User: Here is the target, a fimbrial protein from Chitinimonas arctica: MPTFGKTCIAQADTWVPLYTAGAGKAPTFNLNMVNCSAGVVTVGFAIGTAGVTNGDRLEFNTPLDPAGQISNVLERTGIQMSAGESIYVRASAANVVDARAYGYED
And here is the starting antibody Fv: VH: QVQLVQSGAEVKKPGASVKVSCKAFGYTFTDYYIHWVRQAPGQGLEWVGWIDPDVDEARYAQKFQGRVTMTRDTSISTAYMELSRLRSDDTAVYYCARMNPDLSGGAMDYWGQGTMVTVSS VL: DIQMTQSPSSVSASVGDRVTIACQASQSISNFLNWYQQRPGKAPQLLIYKASNLKSGVPSRFSGSGSGTDFTLTINSLQPEDFATYYCQQNQDGPRTFGGGTKLEIK

In silico complex, binder last:
Amino acid sequence: MPTFGKTCIAQADTWVPLYTAGAGKAPTFNLNMVNCSAGVVTVGFAIGTAGVTNGDRLEFNTPLDPAGQISNVLERTGIQMSAGESIYVRASAANVVDARAYGYED
Amino acid sequence: QVQLVQSGAEVKKPGASVKVSCKAFGYTFTDYYIHWVRQAPGQGLEWVGWIDPDVDEARYAQKFQGRVTMTRDTSISTAYMELSRLRSDDTAVYYCARMNPDLSGGAMDYWGQGTMVTVSS
Amino acid sequence: DIQMTQSPSSVSASVGDRVTIACQASQSISNFLNWYQQRPGKAPQLLIYKASNLKSGVPSRFSGSGSGTDFTLTINSLQPEDFATYYCQQNQDGPRTFGGGTKLEIK
């Protein structure tokens, strides 16, 4: 599946856009987030149109274990979005969470 | 049009608590973090913590952990900071400021007028 | 915690001068740095966000530059109303720490 977007989240406690669906697109995608740090980090995931508002959050403050531990990854699959919507990701610490969205557009 | 209005000056004795309020006008209160920043007389700015009023979640600077509580009442668009077990070195002006937590690069773009808290015996 | 160091701690300059204020972070903060102005007896006000972007309504004589650990605030053609203390602040991670401030005095 092609990658829609990937990032290492560079700013703590901030919703970062990962991908915006273009006009006429109806993507179905998977999301993967991994904690690469030695401490517990919380993560968030949302789909919105102009930032993140109430109702947009699909994950919020979900704890990920340190790298090398059992629960250091978040994976969500088969997520659908409409044209003009954006995927947002968030982490409680900078530069330690990698996020990737991949799937089909159309 | 955006405005943050804080409660009036307070004089307290050591060991007491103080609760400062910050009422928001001219924007959707739950869309922005409220930061609390203090400034002792003649000194620089010191970050105390923030609250996310949308989900009632707060983070505090380590030196205040266990003494500070940040809360809010969304029905009146008001944030609160309560500092307990006051010491003379807590004497400062306490500011609230809003910050957009979204991608546009959060900055404290509007500040309250400040609340002087004096701790003396 | 990310330490923020400002220099100089104070500067004295004349109306019309160009003034440069430095800010250093203890680790890279990318471009997540803000500048605030505080006039005597007033609350701080945002001047610059994300290192180089002027807040709406801030005069163009103010500019910011830098990335990583080293940042600069520049005031071109200093005006009497620029008498104030200037603070940098990192906004990348952890406690959103401030620099110690730079007091600008107008001769």
Where do they meet?

Advisor: The light chain lies against the target loops around Gln11 and Ala94. The heavy chain covers target Asp13 to Trp15, the loop around Asn54, and strand residues Phe60, Asn61 and Arg90. Antibody residues are marked heavy or light and numbered sequentially along each chain. All the structures and effects here are computed predictions, not measurements.

User: Light Asp93 rests against target Ala93 and Ala94 and hydrogen-bonds to the latter's backbone. Would methionine in its place be expected to raise or lower binding?

Advisor: Lower it sharply, most likely. No reliable bound arrangement emerges. Methionine cannot replace that hydrogen bond and may be too long for the space.

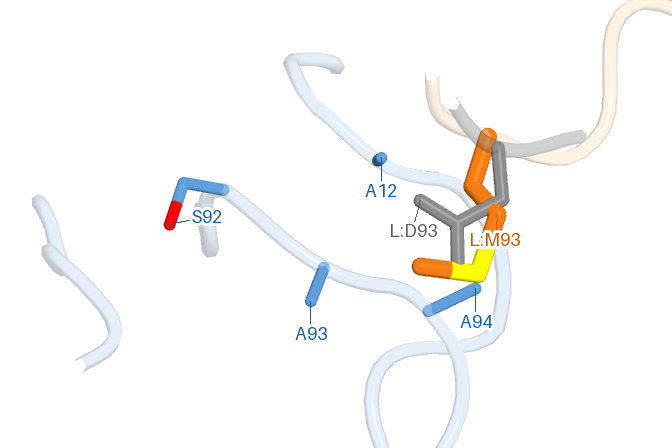
Methionine in place of light Asp93, overlaid on the earlier pose near target Ala93 and Ala94, with the old side chain gray, the new one orange and target residues blue. Each close-up shows one of several predicted models, with close polar atoms joined by dashes; the text goes by what most predictions agree on, which may be fewer bonds.

User: Heavy Asp54 hydrogen-bonds to target Asn54 and pairs with Arg57, while heavy Asp102 only grazes the target. Judge the mutant with glutamate in place of Asp54 and asparagine in place of Asp102: does binding drop?

Advisor: No, predicted binding climbs, making this the best design so far. Heavy Glu54 lies against target Thr53 and Asn54, bonding to the latter's side chain and backbone, though without the Arg57 pairing in this model. Heavy Asn102 meets target Gly51 and bonds to the Val52 backbone, and light Arg96 gains a salt bridge to target Asp13. Longer reach and a neutral amide may both suit this loop, but neither mutation can be credited alone.

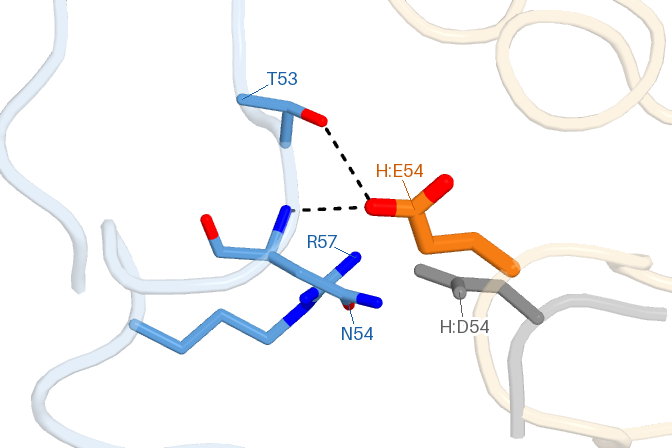
Glutamate in place of heavy Asp54, with target Thr53, Asn54 and Arg57.

User: Besides that bridge, light Arg96 bonds to the backbone of target Ala12. If we put methionine in its place, do we lose affinity?

Advisor: Yes, predicted affinity falls steeply, and the antibody's placement becomes uncertain. Methionine probably fails because it offers neither positive charge nor a hydrogen-bond donor.

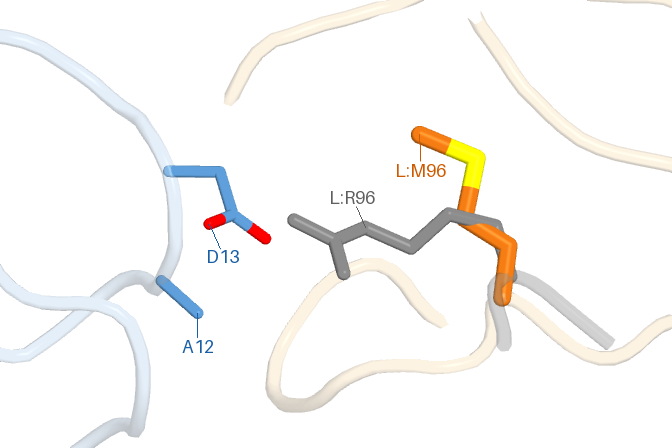
Methionine in place of light Arg96, overlaid on the earlier pose beside target Ala12 and Asp13.

User: Light Phe32 rests on target Ala10 and Gln11, and the backbone of light Asn91 bonds to that glutamine. How would you describe the impact of tryptophan in place of Phe32 with phenylalanine in place of Asn91?

Advisor: Strongly negative, most likely, with no dependable complex predicted. Two larger side chains may crowd the target loop, though either could be responsible.

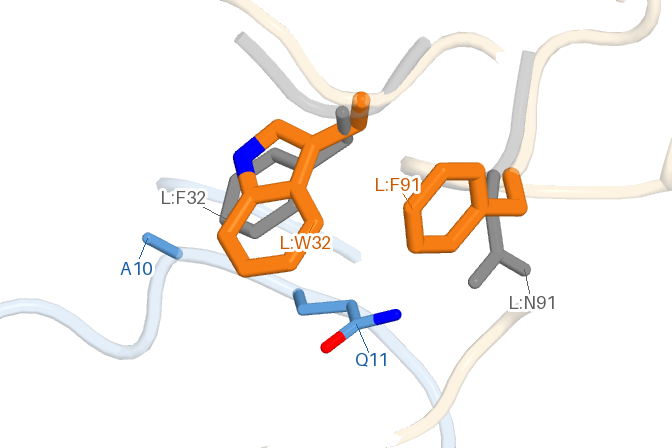
Tryptophan in place of light Phe32 and phenylalanine in place of light Asn91, with target Ala10 and Gln11.

User: Relative to the best design so far, would tyrosine in place of light Phe32 be expected to raise or lower binding?

Advisor: Neither; it would likely leave binding about unchanged. Tyrosine covers the same two target residues, and its hydroxyl seems to add nothing. Phenylalanine stays.

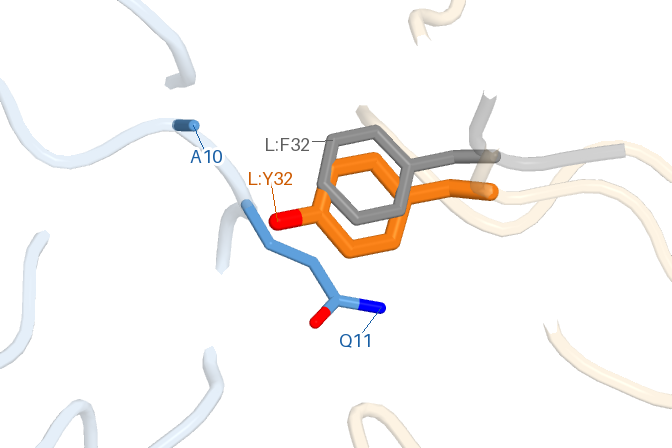
Tyrosine in place of light Phe32, with target Ala10 and Gln11.

User: Judge alanine in place of light Asn91, the backbone partner of target Gln11: does binding drop?

Advisor: Yes, it is predicted to drop. The backbone bond survives, and heavy Arg59 even gains a salt bridge to target Asp13, so the contacts don't explain the loss. Perhaps asparagine helps shape its own loop.

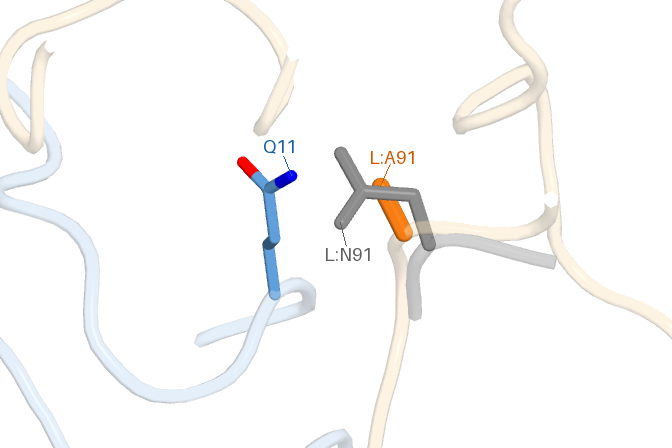
Alanine in place of light Asn91, with target Gln11.

User: If we put proline in place of light Asp93, which bonds to target Ala94, do we lose affinity?

Advisor: Yes, expected affinity falls greatly, and no trustworthy pose is found. Like methionine, proline lacks aspartate's hydrogen-bonding group, and its ring may also distort the antibody loop.

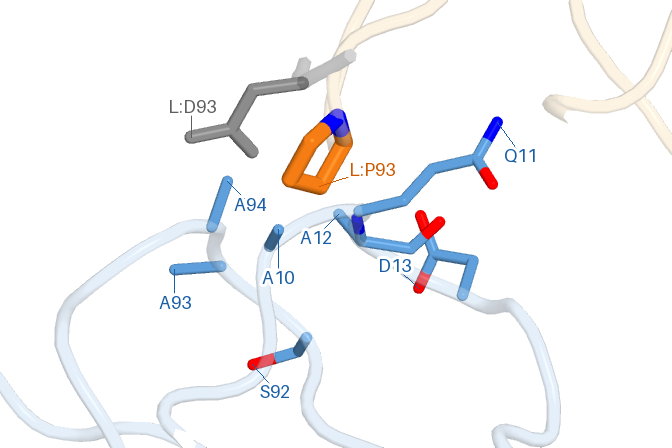
Proline in place of light Asp93, overlaid on the earlier pose near target Ala10 to Asp13 and Ser92 to Ala94.

User: Heavy Trp50 leans on target Asp13. How would you describe the impact of arginine in its place?

Advisor: Negligible, by prediction, so tryptophan stays. Heavy Arg50 and Arg59 both form salt bridges to target Asp13, while light Arg96 loses its own. The gains and losses plausibly cancel.

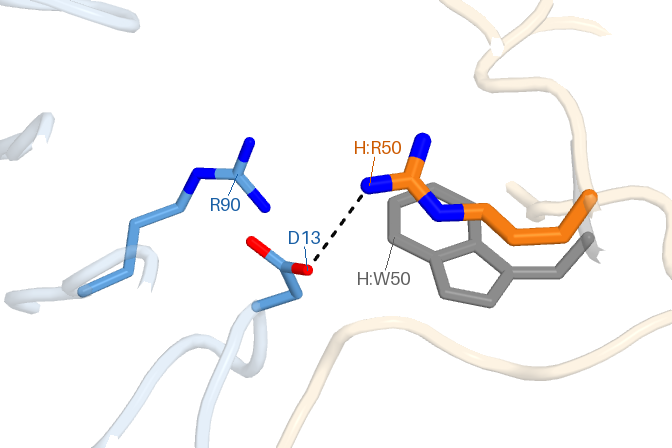
Arginine in place of heavy Trp50, with target Asp13 and Arg90.

User: Light Gln92 bonds to the backbone of target Ala10, pairs backbone to backbone with Ala12, and touches Ala94. Would leucine in its place be expected to raise or lower binding?

Advisor: Lower it greatly, most likely, leaving no convincing pose. Leucine has no side-chain amide to hold target Ala10, which may unsettle the neighbouring backbone pairing too.

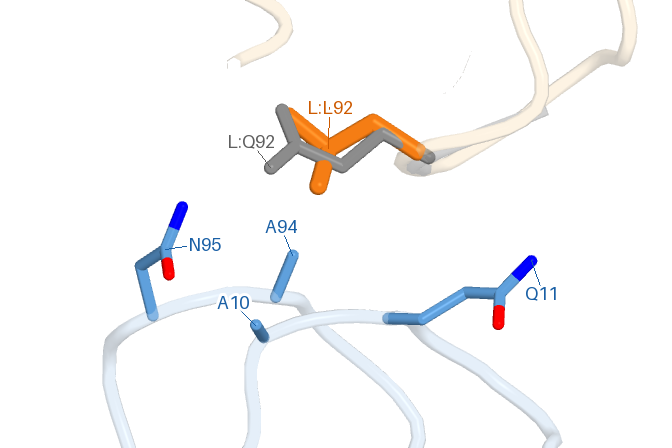
Leucine in place of light Gln92, overlaid on the earlier pose near target Ala10, Gln11, Ala94 and Asn95.

User: Heavy Ser104 only brushes target Gln11 and Thr14. Judge the mutant with glutamate in its place: does binding drop?

Advisor: No, modelled binding climbs, and this becomes the best design so far. Glutamate makes only glancing contact with those residues and target Ala10, so the contacts offer no clear explanation.

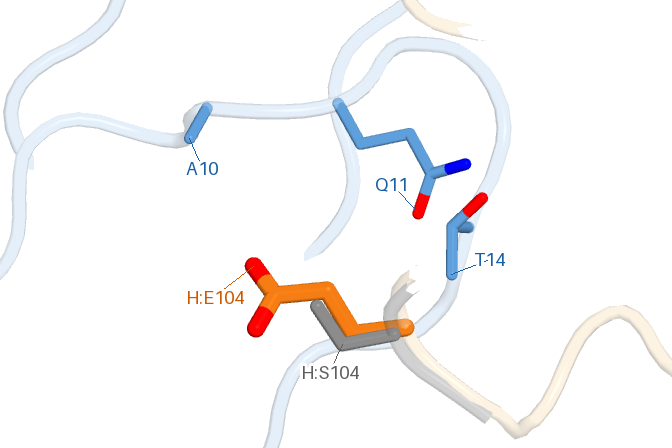
Glutamate in place of heavy Ser104, with target Ala10, Gln11 and Thr14.

User: If we put tryptophan in place of light Asp93, against target Ala93 and Ala94, do we lose affinity?

Advisor: Yes, computed affinity falls sharply, with no settled pose. Three quite different replacements fare alike, suggesting that this spot needs a small polar group to meet the target backbone, despite the surrounding alanines.

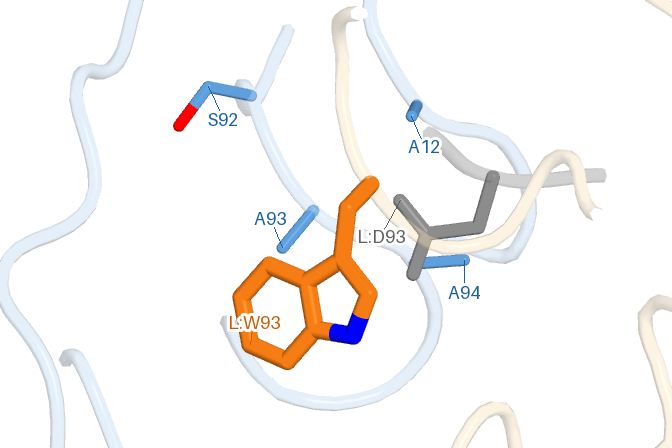
Tryptophan in place of light Asp93, with target Ala12 and Ser92 to Ala94.

User: In the best design so far, heavy Glu54 bonds to target Thr53 and Asn54 and now pairs with Arg57; light Asn91 still holds target Gln11. How would you describe the impact of aspartate in place of Glu54 with alanine in place of Asn91?

Advisor: Negative, the predictions say. Aspartate keeps target Asn54 and Arg57 but loses Thr53 and the Asn54 backbone. Alanine retains its backbone bond. Light Arg96 loses its bridge to target Asp13, while a like-charge approach between heavy Arg59 and target Arg90 disappears. Shorter reach may hurt, but the alanine was unfavorable alone, so aspartate's share is unclear.

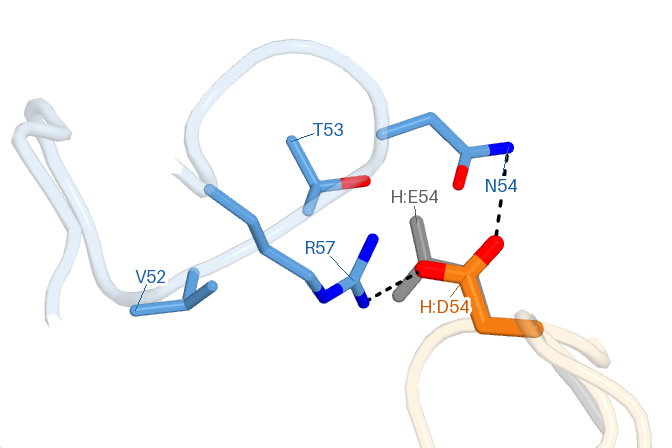
Aspartate in place of heavy Glu54, with target Val52, Thr53, Asn54 and Arg57.

User: Would leucine in place of light Phe32, the ring over target Ala10 and Gln11, be expected to raise or lower binding?

Advisor: Lower it, most likely. Leucine reaches only Gln11, and the bridge from light Arg96 to target Asp13 is lost. A flat ring of phenylalanine's or tyrosine's size seems to cover this loop better.

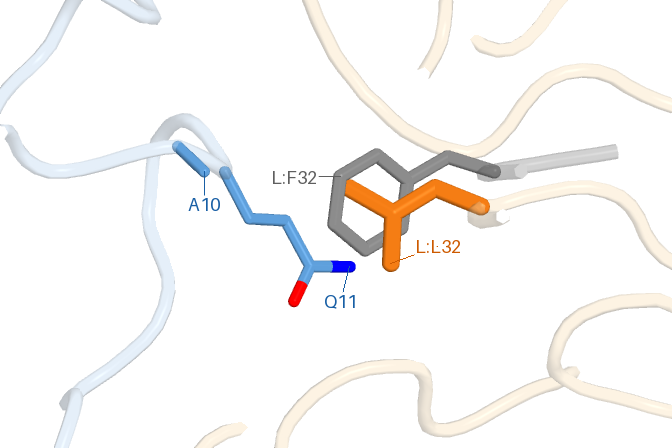
Leucine in place of light Phe32, with target Ala10 and Gln11.

User: Judge valine in place of light Arg96, the partner of target Ala12 and Asp13: does binding drop?

Advisor: Yes, predicted binding drops steeply, and the complex cannot be placed reliably. As with methionine, the likely cause is losing arginine's charge and hydrogen bonding.

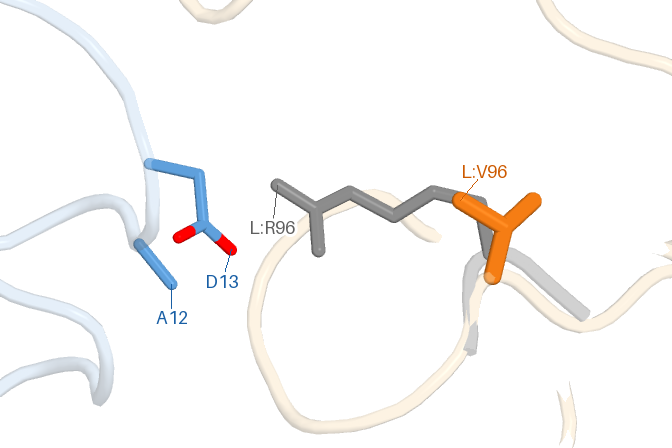
Valine in place of light Arg96, overlaid on the earlier pose beside target Ala12 and Asp13.

User: Heavy Gly106 scarcely reaches target Gln11. If we put asparagine in its place, do we lose affinity?

Advisor: No, we are predicted to gain it, and the mutation is kept. Asparagine hydrogen-bonds to target Gln11, probably helping by supplying a polar side chain where glycine had none.

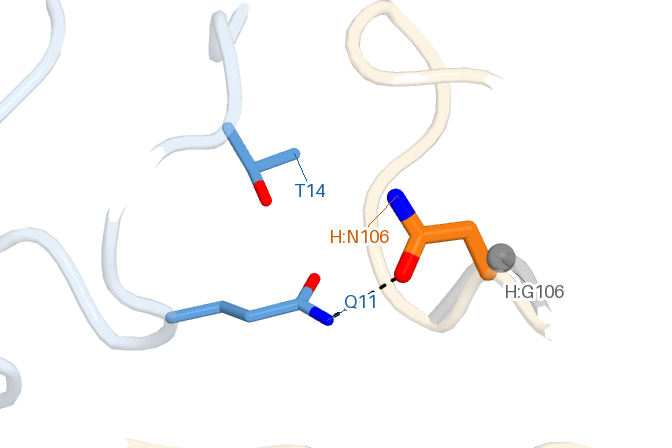
Asparagine in place of heavy Gly106, with target Gln11 and Thr14.

User: Which design ranks highest overall?

Advisor: This one: VH: QVQLVQSGAEVKKPGASVKVSCKAFGYTFTDYYIHWVRQAPGQGLEWVGWIDPEVDEARYAQKFQGRVTMTRDTSISTAYMELSRLRSDDTAVYYCARMNPNLEGNAMDYWGQGTMVTVSS VL: DIQMTQSPSSVSASVGDRVTIACQASQSISNFLNWYQQRPGKAPQLLIYKASNLKSGVPSRFSGSGSGTDFTLTINSLQPEDFATYYCQQNQDGPRTFGGGTKLEIK

Its heavy chain carries glutamate in place of Asp54 and Ser104, and asparagine in place of Asp102 and Gly106; its light chain is unchanged. It ranks far above the start, with a confidently predicted interface.

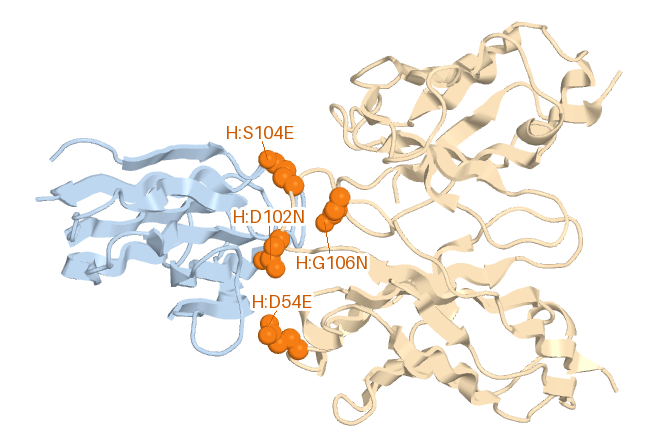
The final complex, with the target pale blue, the antibody pale orange and side chains that differ from the start as orange spheres.

User: What does this target want from a binder?

Advisor: The predictions favor polar partners for its loop backbones: glutamine at light 92, aspartate at light 93, and arginine at light 96, which also pairs with target Asp13. They favor phenylalanine or tyrosine at light 32 and asparagine at light 91.

On the heavy chain, they favor Glu54 together with Asn102 along target Gly51 to Arg57, Glu104 at the fringe, and Asn106 facing target Gln11. Heavy 50 accepts tryptophan or arginine. Heavy Tyr33, Val55, Glu57 and Pro101 also contact the target, though no mutant tests them.

They argue against hydrophobic replacements at light 92, 93 and 96 and against enlarging light 32 and 91 together. Leucine at light 32 and alanine at light 91 carry smaller but clear predicted costs.